# Refining a minibinder against a DUF1667 protein

The target was a DUF1667 domain-containing protein from an Acholeplasmataceae bacterium, possibly one domain of a longer chain. Its binding site spanned strands, their adjoining loops and a helical face, and was met by two helices of a 92-residue minibinder.

Target sequence: MTELICIICPNGCRLTVKGNGLKVEGAKCARGKEFARIEIENPRRVLCTTVKTVFSTHPYLSVRTSKEIPKDKLMQVMKEIKNFRLERKVGIGEAVIENLLGTGADLIATEEFIEKEVL

Starting binder: ATRREEELEYFYYNFVFLKDNLRDALKESGDEKGKEQVVRAFVTVLSTLAKRFSPRYRFRVRRLAREFRKNPKASDDELLKIFEDFMRRVLA

Modelled complex:
């Protein structure tokens, strides 16, 4: 028996997982049940952090992964991000790094850093 | 793994990395405008990240973001201390 906190929504449901992930109790929605099953089998997380840029006026940009990535790859992804420098301006939601370490997730901007064209 | 251990593990890999990034960012900011941008970027990260925690920890993460916002002229050491004190309270 495993106890989890669902992190999918603000409710923070307390989940009880039995039978090797087959039986989930305490979920108020289907997303909570799916979270519990995945957490037992292949835990995944969203990473929220910053990347360095080459621009002195905006040296760091807030980013997140576009979707959850395997928990056992988070340290490798963090190292990749630490060595990366953004050399172009991006808008909100724009991919800064595509397909992070083959996970299928992009690293996307959570804030705007663009120069608007006046023409 | 227990509920708290799982949230603390998730906290660990996000916030330890963020603390190191903050230290480097403040060191490299160069002037007050760069520093203000760094603080704003970190507030955005913290606001985004707060949604990933249970309500109890979400409040703490949002409070950290508010401390950064209301101390725009704090020294680099003060900003890092705010972050470190937050991490210490959550990890304890």
């Amino acid at each position: 028996m495993t106890e989890l906190i669902c992190i999918i929504c603000p409710n923070g449901c307390r989940l009880t997982v039995k039978g090797n992930g087959l039986k989930v109790e305490g979920a108020k929605c289907a997303r909570g049940k799916e979270f519990a099953r995945i957490e037992i089998e292949n835990p995944r997380r969203v990473l929220c952090t910053t990347v360095k840029t080459v621009f002195s006026t905006h040296p760091y940009l807030s980013v997140r992964t576009s979707k959850e990535i395997p928990k056992d790859k988070l340290m490798q992804v963090m190292k990749e991000i630490k060595n990366f420098r953004l050399e172009r301006k991006v808008g909100i939601g724009e991919a800064v790094i595509e397909n992070l370490l083959g996970t299928g997730a992009d690293l996307i901007a959570t804030e705007e850093f663009i120069e608007k064209e006046v023409l | 793994a227990t509920r708290r251990e799982e949230e603390l593990e998730y906290f660990y890999y996000n916030f330890v990395f963020l603390k190191d990034n903050l230290r480097d960012a403040l060191k490299e900011s160069g002037d007050e405008k760069g520093k203000e941008q760094v603080v704003r970027a970190f507030v955005t990260v913290l606001s985004t990240l707060a949604k990933r925690f249970s309500p109890r920890y979400r409040f703490r993460v949002r409070r950290l973001a508010r401390e950064f916002r209301k101390n725009p002229k704090a020294s680099d050491d003060e900003l890092l201390k705010i972050f470190e004190d937050f991490m210490r309270r959550v990890l304890a």

All structures and binding effects described here were computed, and none was measured in an experiment. Each candidate made one replacement in the reference, the best design up to that point, and was compared with it.

## The target's strands and their borders

The first candidate put aspartate in place of Thr48, on the binder's second helix, which only grazed the target's Cys48, Arg64 and Thr110. The predicted consequence for complex formation was a gain, and this became the reference. Aspartate grazed the same residues, while the binder's Tyr13 and Asn14 lost contacts. A negative charge near Arg64 may have helped, although no salt bridge appeared.

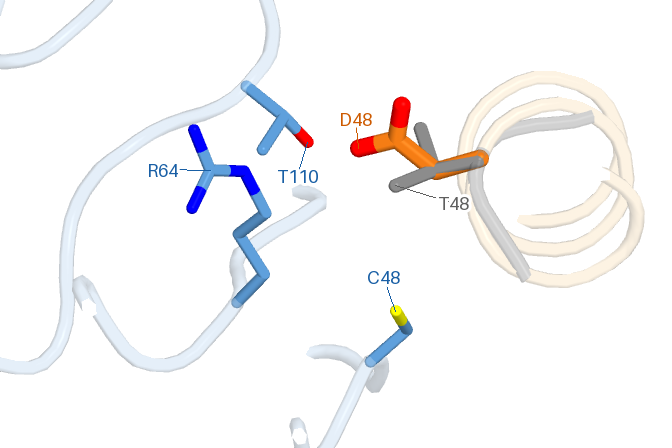
Aspartate in place of binder Thr48 near target Cys48, Arg64 and Thr110, with the old side chain gray, the new one orange and target residues blue. Throughout, dashed lines are the polar contacts of just the one model drawn; the discussion ignores those that don't recur across predictions.

Next came tyrosine in place of Asp20, a first-helix residue that brushed the target's Lys82. By the model's reckoning, this variant was a weaker binder than the reference. The ring found no lasting partner, so the replacement probably surrendered a mild electrostatic attraction for nothing.

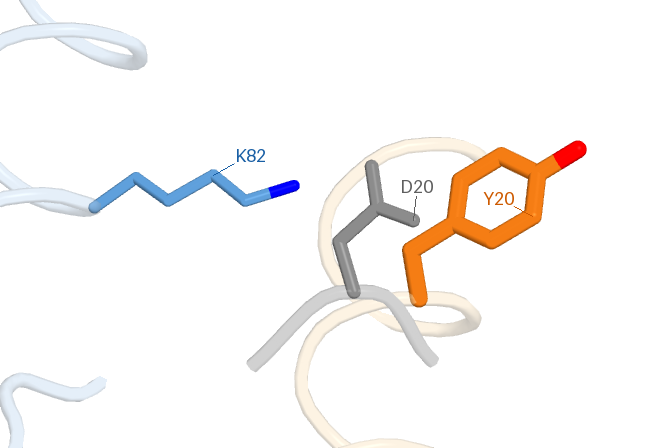
Tyrosine in place of binder Asp20, with target Lys82.

Phenylalanine was tried in place of Ala25, whose methyl group rested against the target's Tyr60. The modelled association was strongly disfavored relative to the reference. The ring reached the target's Thr50 and Lys52 as well as Tyr60, but the binder's Asn21 and Gln37 lost hydrogen bonds to Thr50 and His58. Bulk here probably pushed neighboring groups apart, a reminder that touching more of a target need not mean fitting it better.

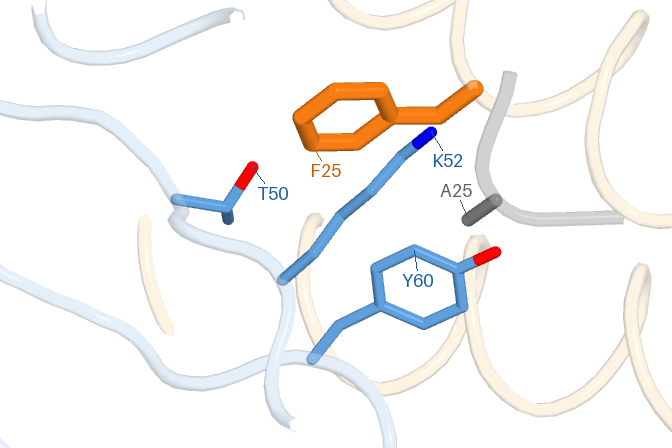
Phenylalanine in place of binder Ala25, with target Thr50, Lys52 and Tyr60.

## The loop around His58 and the middle of the site

Another candidate had asparagine in place of Gln37, on the second helix. The glutamine lay against the target's His58 and Pro59 and hydrogen-bonded to His58 and the Tyr60 backbone. The asparagine form was predicted to perform better and became the reference, with Asp48 retained. It stayed against His58 and bonded to the Thr57 backbone, while the binder's Tyr10, Val38 and Ala41 gained contact with the target's Leu74, Pro59 and Leu61, respectively. The shorter amide may have let the helix settle closer.

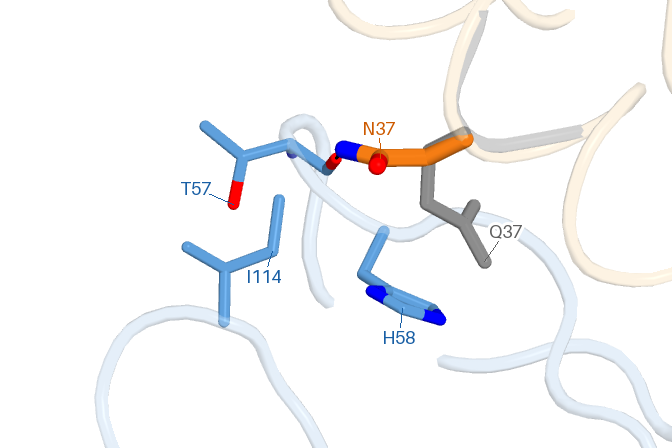
Asparagine in place of binder Gln37, with target Thr57, His58 and Ile114, and the old binder overlaid on the new pose.

Tyrosine then went in place of Leu18, which sat against the target's Thr49 from the first helix. Carrying it, the binder was greatly impaired in predicted binding. The tyrosine touched the target's Cys48 and Thr49 and hydrogen-bonded to the Cys48 backbone, but the pose shifted, and the binder's Tyr10 and Tyr13 lost contacts with the target's helical face. The ring was apparently too large to fit without moving the binder.

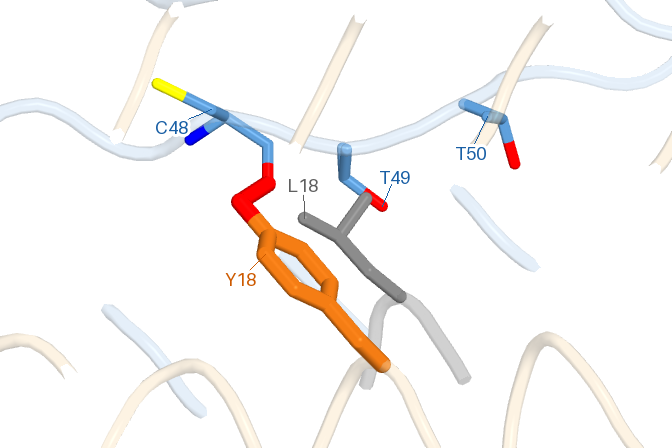
Tyrosine in place of binder Leu18, with target Cys48, Thr49 and Thr50.

The following candidate placed tyrosine where Arg40, on the second helix, had lightly touched the target's Glu111. Predicted affinity was about level, and the reference stood. The ring leaned against Glu111, perhaps making up for the loss of a weak charge attraction.

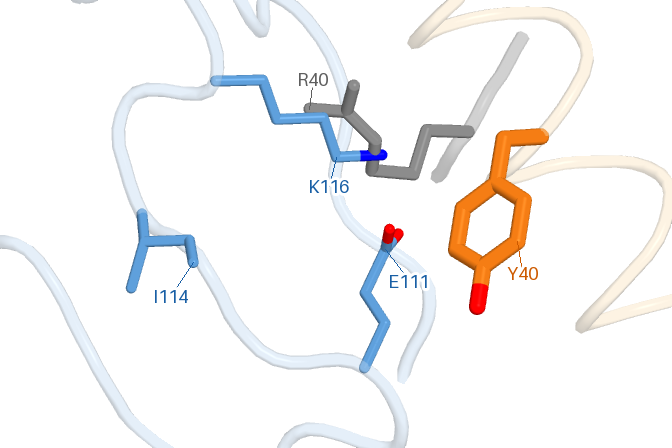
Tyrosine in place of binder Arg40, with target Glu111, Ile114 and Lys116.

Phenylalanine was put in place of Asn37, which touched the target's His58 and bonded to the Thr57 backbone. The computed effect on complex formation was a loss. The ring met both residues but could not supply the hydrogen bond, and the target contacts of the binder's Val38 and Ala41 disappeared. Together with the glutamine comparison, this suggested that the position suited a short polar side chain.

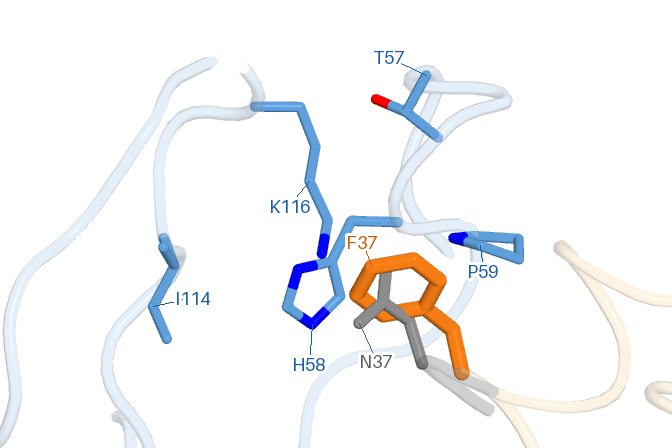
Phenylalanine in place of binder Asn37, with target Thr57, His58 and Pro59.

Further along the second helix came tyrosine in place of Phe42, which rested on the target's Thr50. The model judged this a weaker binder than the reference. The ring still met Thr50, but the binder's Asn21 lost its hydrogen bond to that threonine, and Tyr10 and Val38 also lost contacts. The added hydroxyl may have crowded a closely fitted spot.

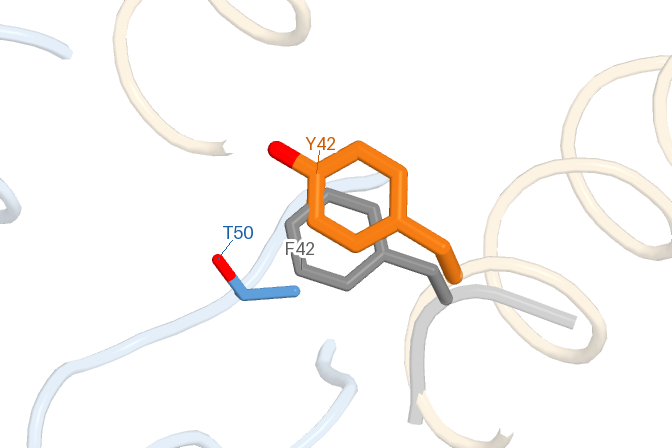
Tyrosine in place of binder Phe42, with target Thr50.

Isoleucine was tried in place of Val38, which lay against the target's Pro59. The predicted association was disfavored relative to the reference. Isoleucine touched Tyr60 instead, the binder's Asn37 moved its backbone bond from Thr57 to Tyr60, and Ala41 parted from Leu61. One extra carbon seemed enough to undo the arrangement that had come with Asn37.

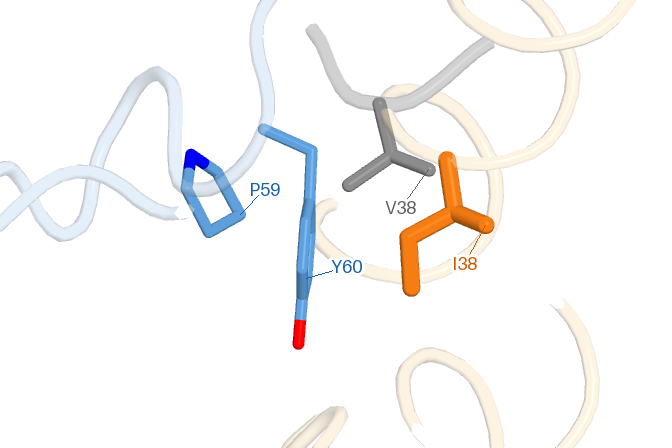
Isoleucine in place of binder Val38, with target Pro59 and Tyr60.

## Along the first helix

Methionine went in place of Glu28, which formed a salt bridge with the target's Lys52. This form performed better in the prediction and became the reference, keeping Asp48 and Asn37. Methionine lay against Lys52 and Pro59, while the binder's Asp24 gave up its salt bridge to the target's Lys82 and hydrogen-bonded to Tyr60. Exposed salt bridges often contribute little, and covering the proline and the lysine's hydrocarbon stem was plausibly worth more.

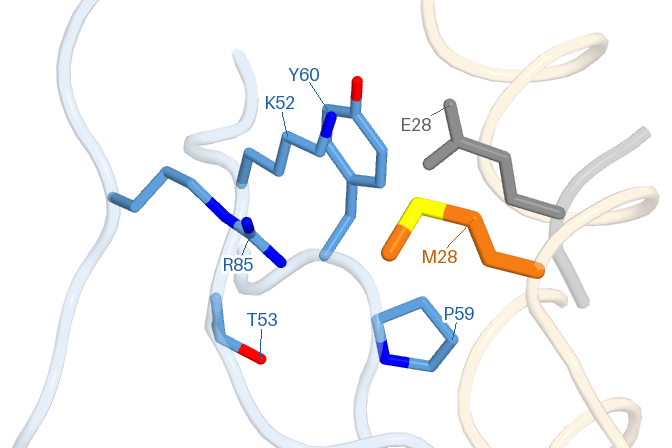
Methionine in place of binder Glu28, with target Lys52, Pro59 and Tyr60.

The next replacement was valine in place of Asn21, which hydrogen-bonded to the target's Thr50 and touched Tyr60. With valine, the binder's expected binding was severely impaired. It only skimmed Thr49 and Thr50, and the binder's Asp24 turned from Lys52 and Tyr60 back to Lys82. Valine has no side-chain hydrogen-bonding group, so it probably left Thr50 without a needed partner.

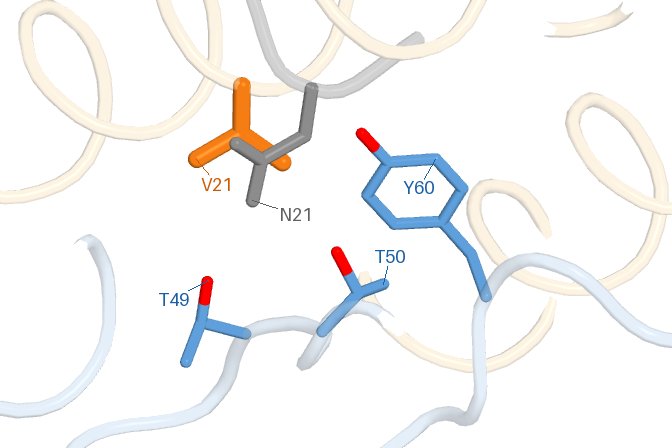
Valine in place of binder Asn21, with target Thr49, Thr50 and Tyr60.

Tyrosine was put in place of Glu6, which made a salt bridge with the target's Lys71 but also sat near the like-charged Glu39. Predicted affinity fell. The ring made only glancing contact with the target's Arg45 and Lys71, and the binder's Asp24 again switched to Lys82. Here a salt bridge was given up without any real packing in return, which likely outweighed relief from the repulsion.

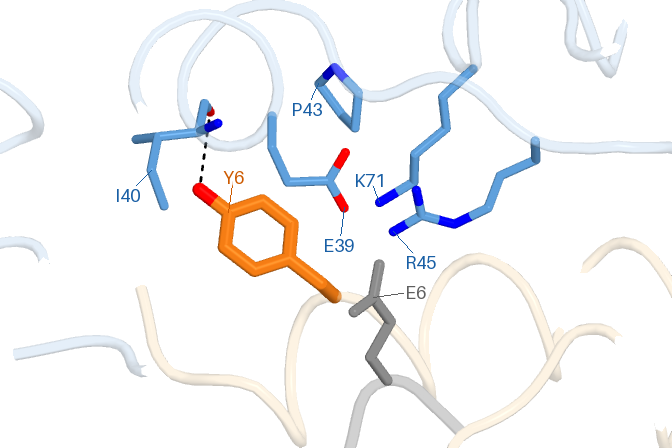
Tyrosine in place of binder Glu6, with target Glu39, Arg45 and Lys71.

## Along the second helix

Alanine was tried in place of Gly34, which hovered beside the target's Ser56, Thr57 and Pro59. The model predicted a gain in complex formation, and Ala34 joined Asp48, Asn37 and Met28 in the reference. The new methyl group rested on Thr57, and the binder's Ala41 regained a contact with Leu61 that had lapsed when Met28 arrived. Alanine probably filled a small gap and may also have steadied the helix, since it favors helical structure more than glycine does.

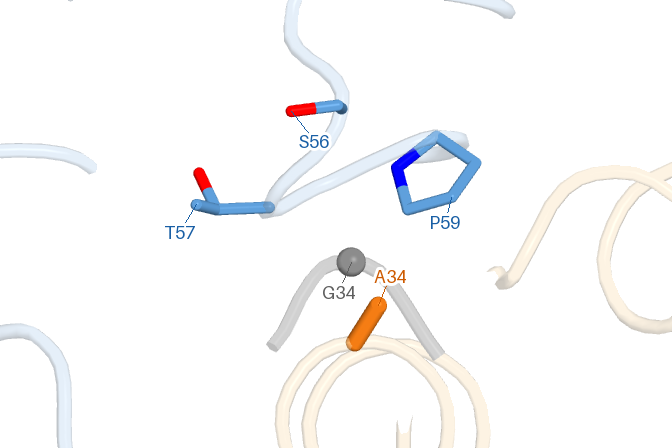
Alanine in place of binder Gly34, with target Ser56, Thr57 and Pro59.

Next door, arginine went in place of Lys33, which had no consistent partner on the target. By the model's estimate, this was about as good a binder as the reference, which was kept. Arginine reached the target's Lys116, an unpromising partner for another positive residue. The binder's Asp24 lost its bonds to Lys52 and Tyr60, so losing those did not always bring a predicted penalty.

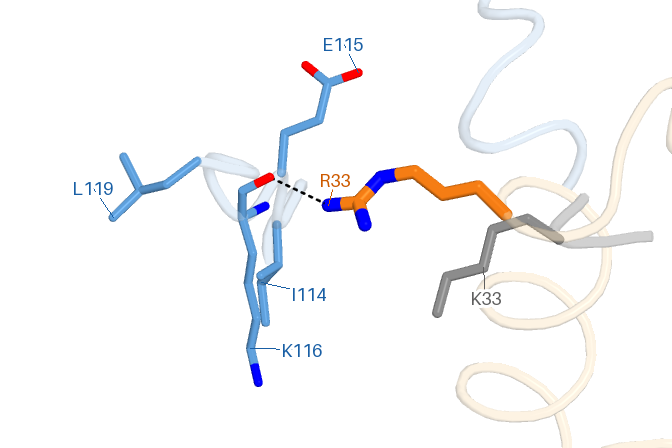
Arginine in place of binder Lys33, with target Glu115 and Lys116.

Another candidate had valine in place of Ala41, which sat against the target's Leu61. Its computed association was heavily disfavored. Valine touched Tyr60, Leu61 and Ser62, while the binder's Asp24 left Lys52 and Tyr60 for Lys82. The branched side chain probably acted as a wedge where the helix ran close to the target's strand.

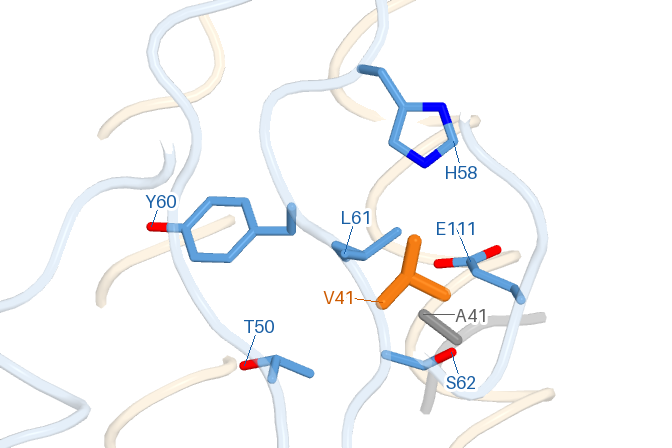
Valine in place of binder Ala41, with target Tyr60, Leu61 and Ser62.

## The binder's tip and the strand-facing surface

Glutamine was put in place of Ala1, at the binder's amino terminus, which made no sustained contact with the target. This form was predicted to perform on a par with the reference and was not adopted. Glutamine found no steady partner either, consistent with a position outside the interface.

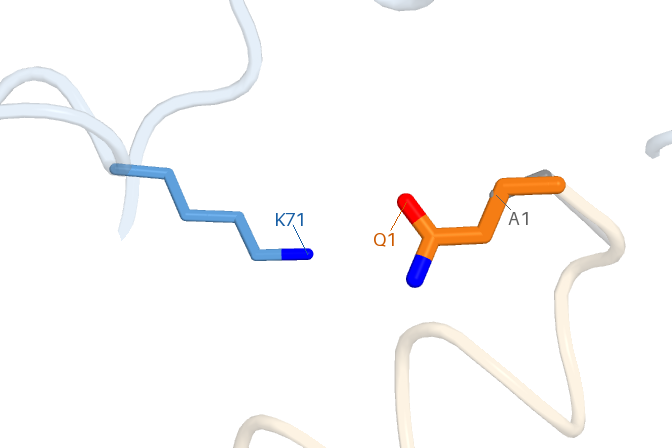
Glutamine in place of binder Ala1, with target Lys71, and the old binder overlaid on the new pose.

Alanine then went in place of Val45, on the second helix, which nestled among the target's Cys48, Thr49 and Ser62. The binder was impaired in modelled binding. Alanine reached only Thr49, and the binder's Asp24 lost its hold on Lys52 and Tyr60. Trimming the side chain likely left a hollow that valine had filled.

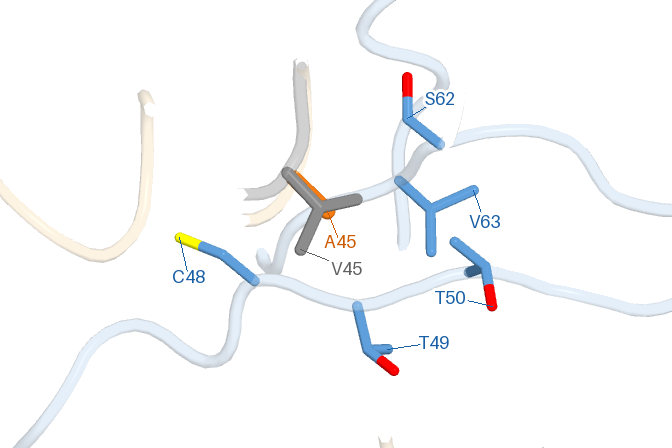
Alanine in place of binder Val45, with target Cys48, Thr49 and Ser62.

On the first helix, aspartate was tried in place of Asn21, which by then hydrogen-bonded to both the side chain and backbone of the target's Thr50 and touched Tyr60. Predicted affinity was about unchanged, and asparagine stayed. Aspartate kept the side-chain bond and the Tyr60 contact, though not the backbone bond. Set beside the valine result, this suggested that a compact partner for Thr50 mattered more than whether it was charged.

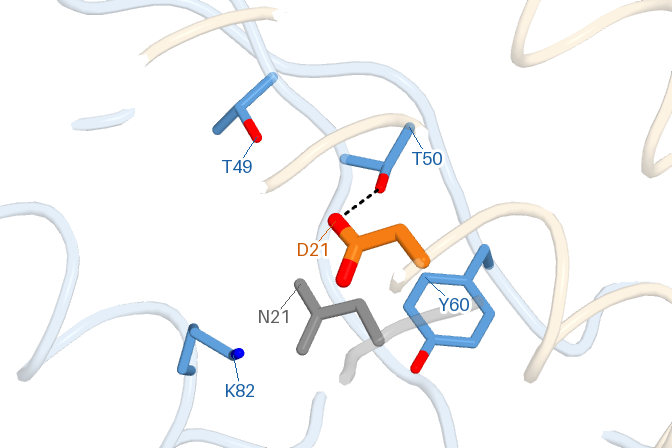
Aspartate in place of binder Asn21, with target Thr50 and Tyr60.

Glycine was put in place of Ala25, which still rested against the target's Tyr60. The predicted consequence for complex formation was a loss. Glycine scarcely reached the ring, the binder's Asp24 lost its bonds to Lys52 and Tyr60, and Met28 parted from Pro59. Since phenylalanine had also fared poorly here, the space appeared to be sized for a methyl group.

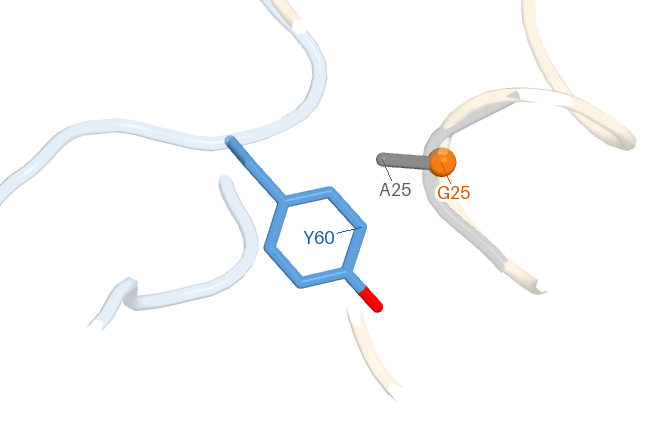
Glycine in place of binder Ala25, with target Tyr60.

## The interface as a whole

The best design carried methionine in place of Glu28, alanine in place of Gly34, asparagine in place of Gln37 and aspartate in place of Thr48. It was predicted to bind far better than the starting design, with a confidently modelled interface.

Final binder: ATRREEELEYFYYNFVFLKDNLRDALKMSGDEKAKENVVRAFVTVLSDLAKRFSPRYRFRVRRLAREFRKNPKASDDELLKIFEDFMRRVLA

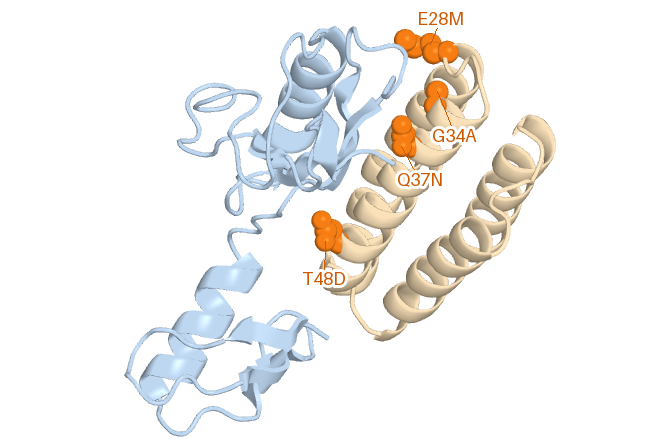
The final complex, with the target pale blue, the binder pale orange and side chains that differ from the start as orange spheres.

The predictions favored a close fit along the target's strands. On the binder, that meant leucine at 18 against Thr49, phenylalanine at 42 against Thr50, valine at 45 among Cys48, Thr49 and Ser62, and alanines at 25 and 41 against Tyr60 and Leu61. Position 21 needed a compact hydrogen-bonding partner for Thr50, either asparagine or aspartate.

Around the target's Thr57 to Pro59 loop, the model preferred methionine at binder position 28, alanine at 34, asparagine at 37 and valine at 38. At the edges it favored acidic residues at 6, 20 and 48, near the target's Lys71, Lys82 and Arg64. The binder's Glu9, Tyr10, Tyr13 and Phe17 also carried the interface, including its contacts with the target's helical face, but were never varied. Positions 1, 33 and 40 tolerated the replacements tried.

The changes to avoid, by these predictions, were added bulk at 18, 25, 37, 38, 41 and 42, trimming at 25 or 45, loss of polarity at 21, and trading an acidic edge residue for a ring with nothing to rest against.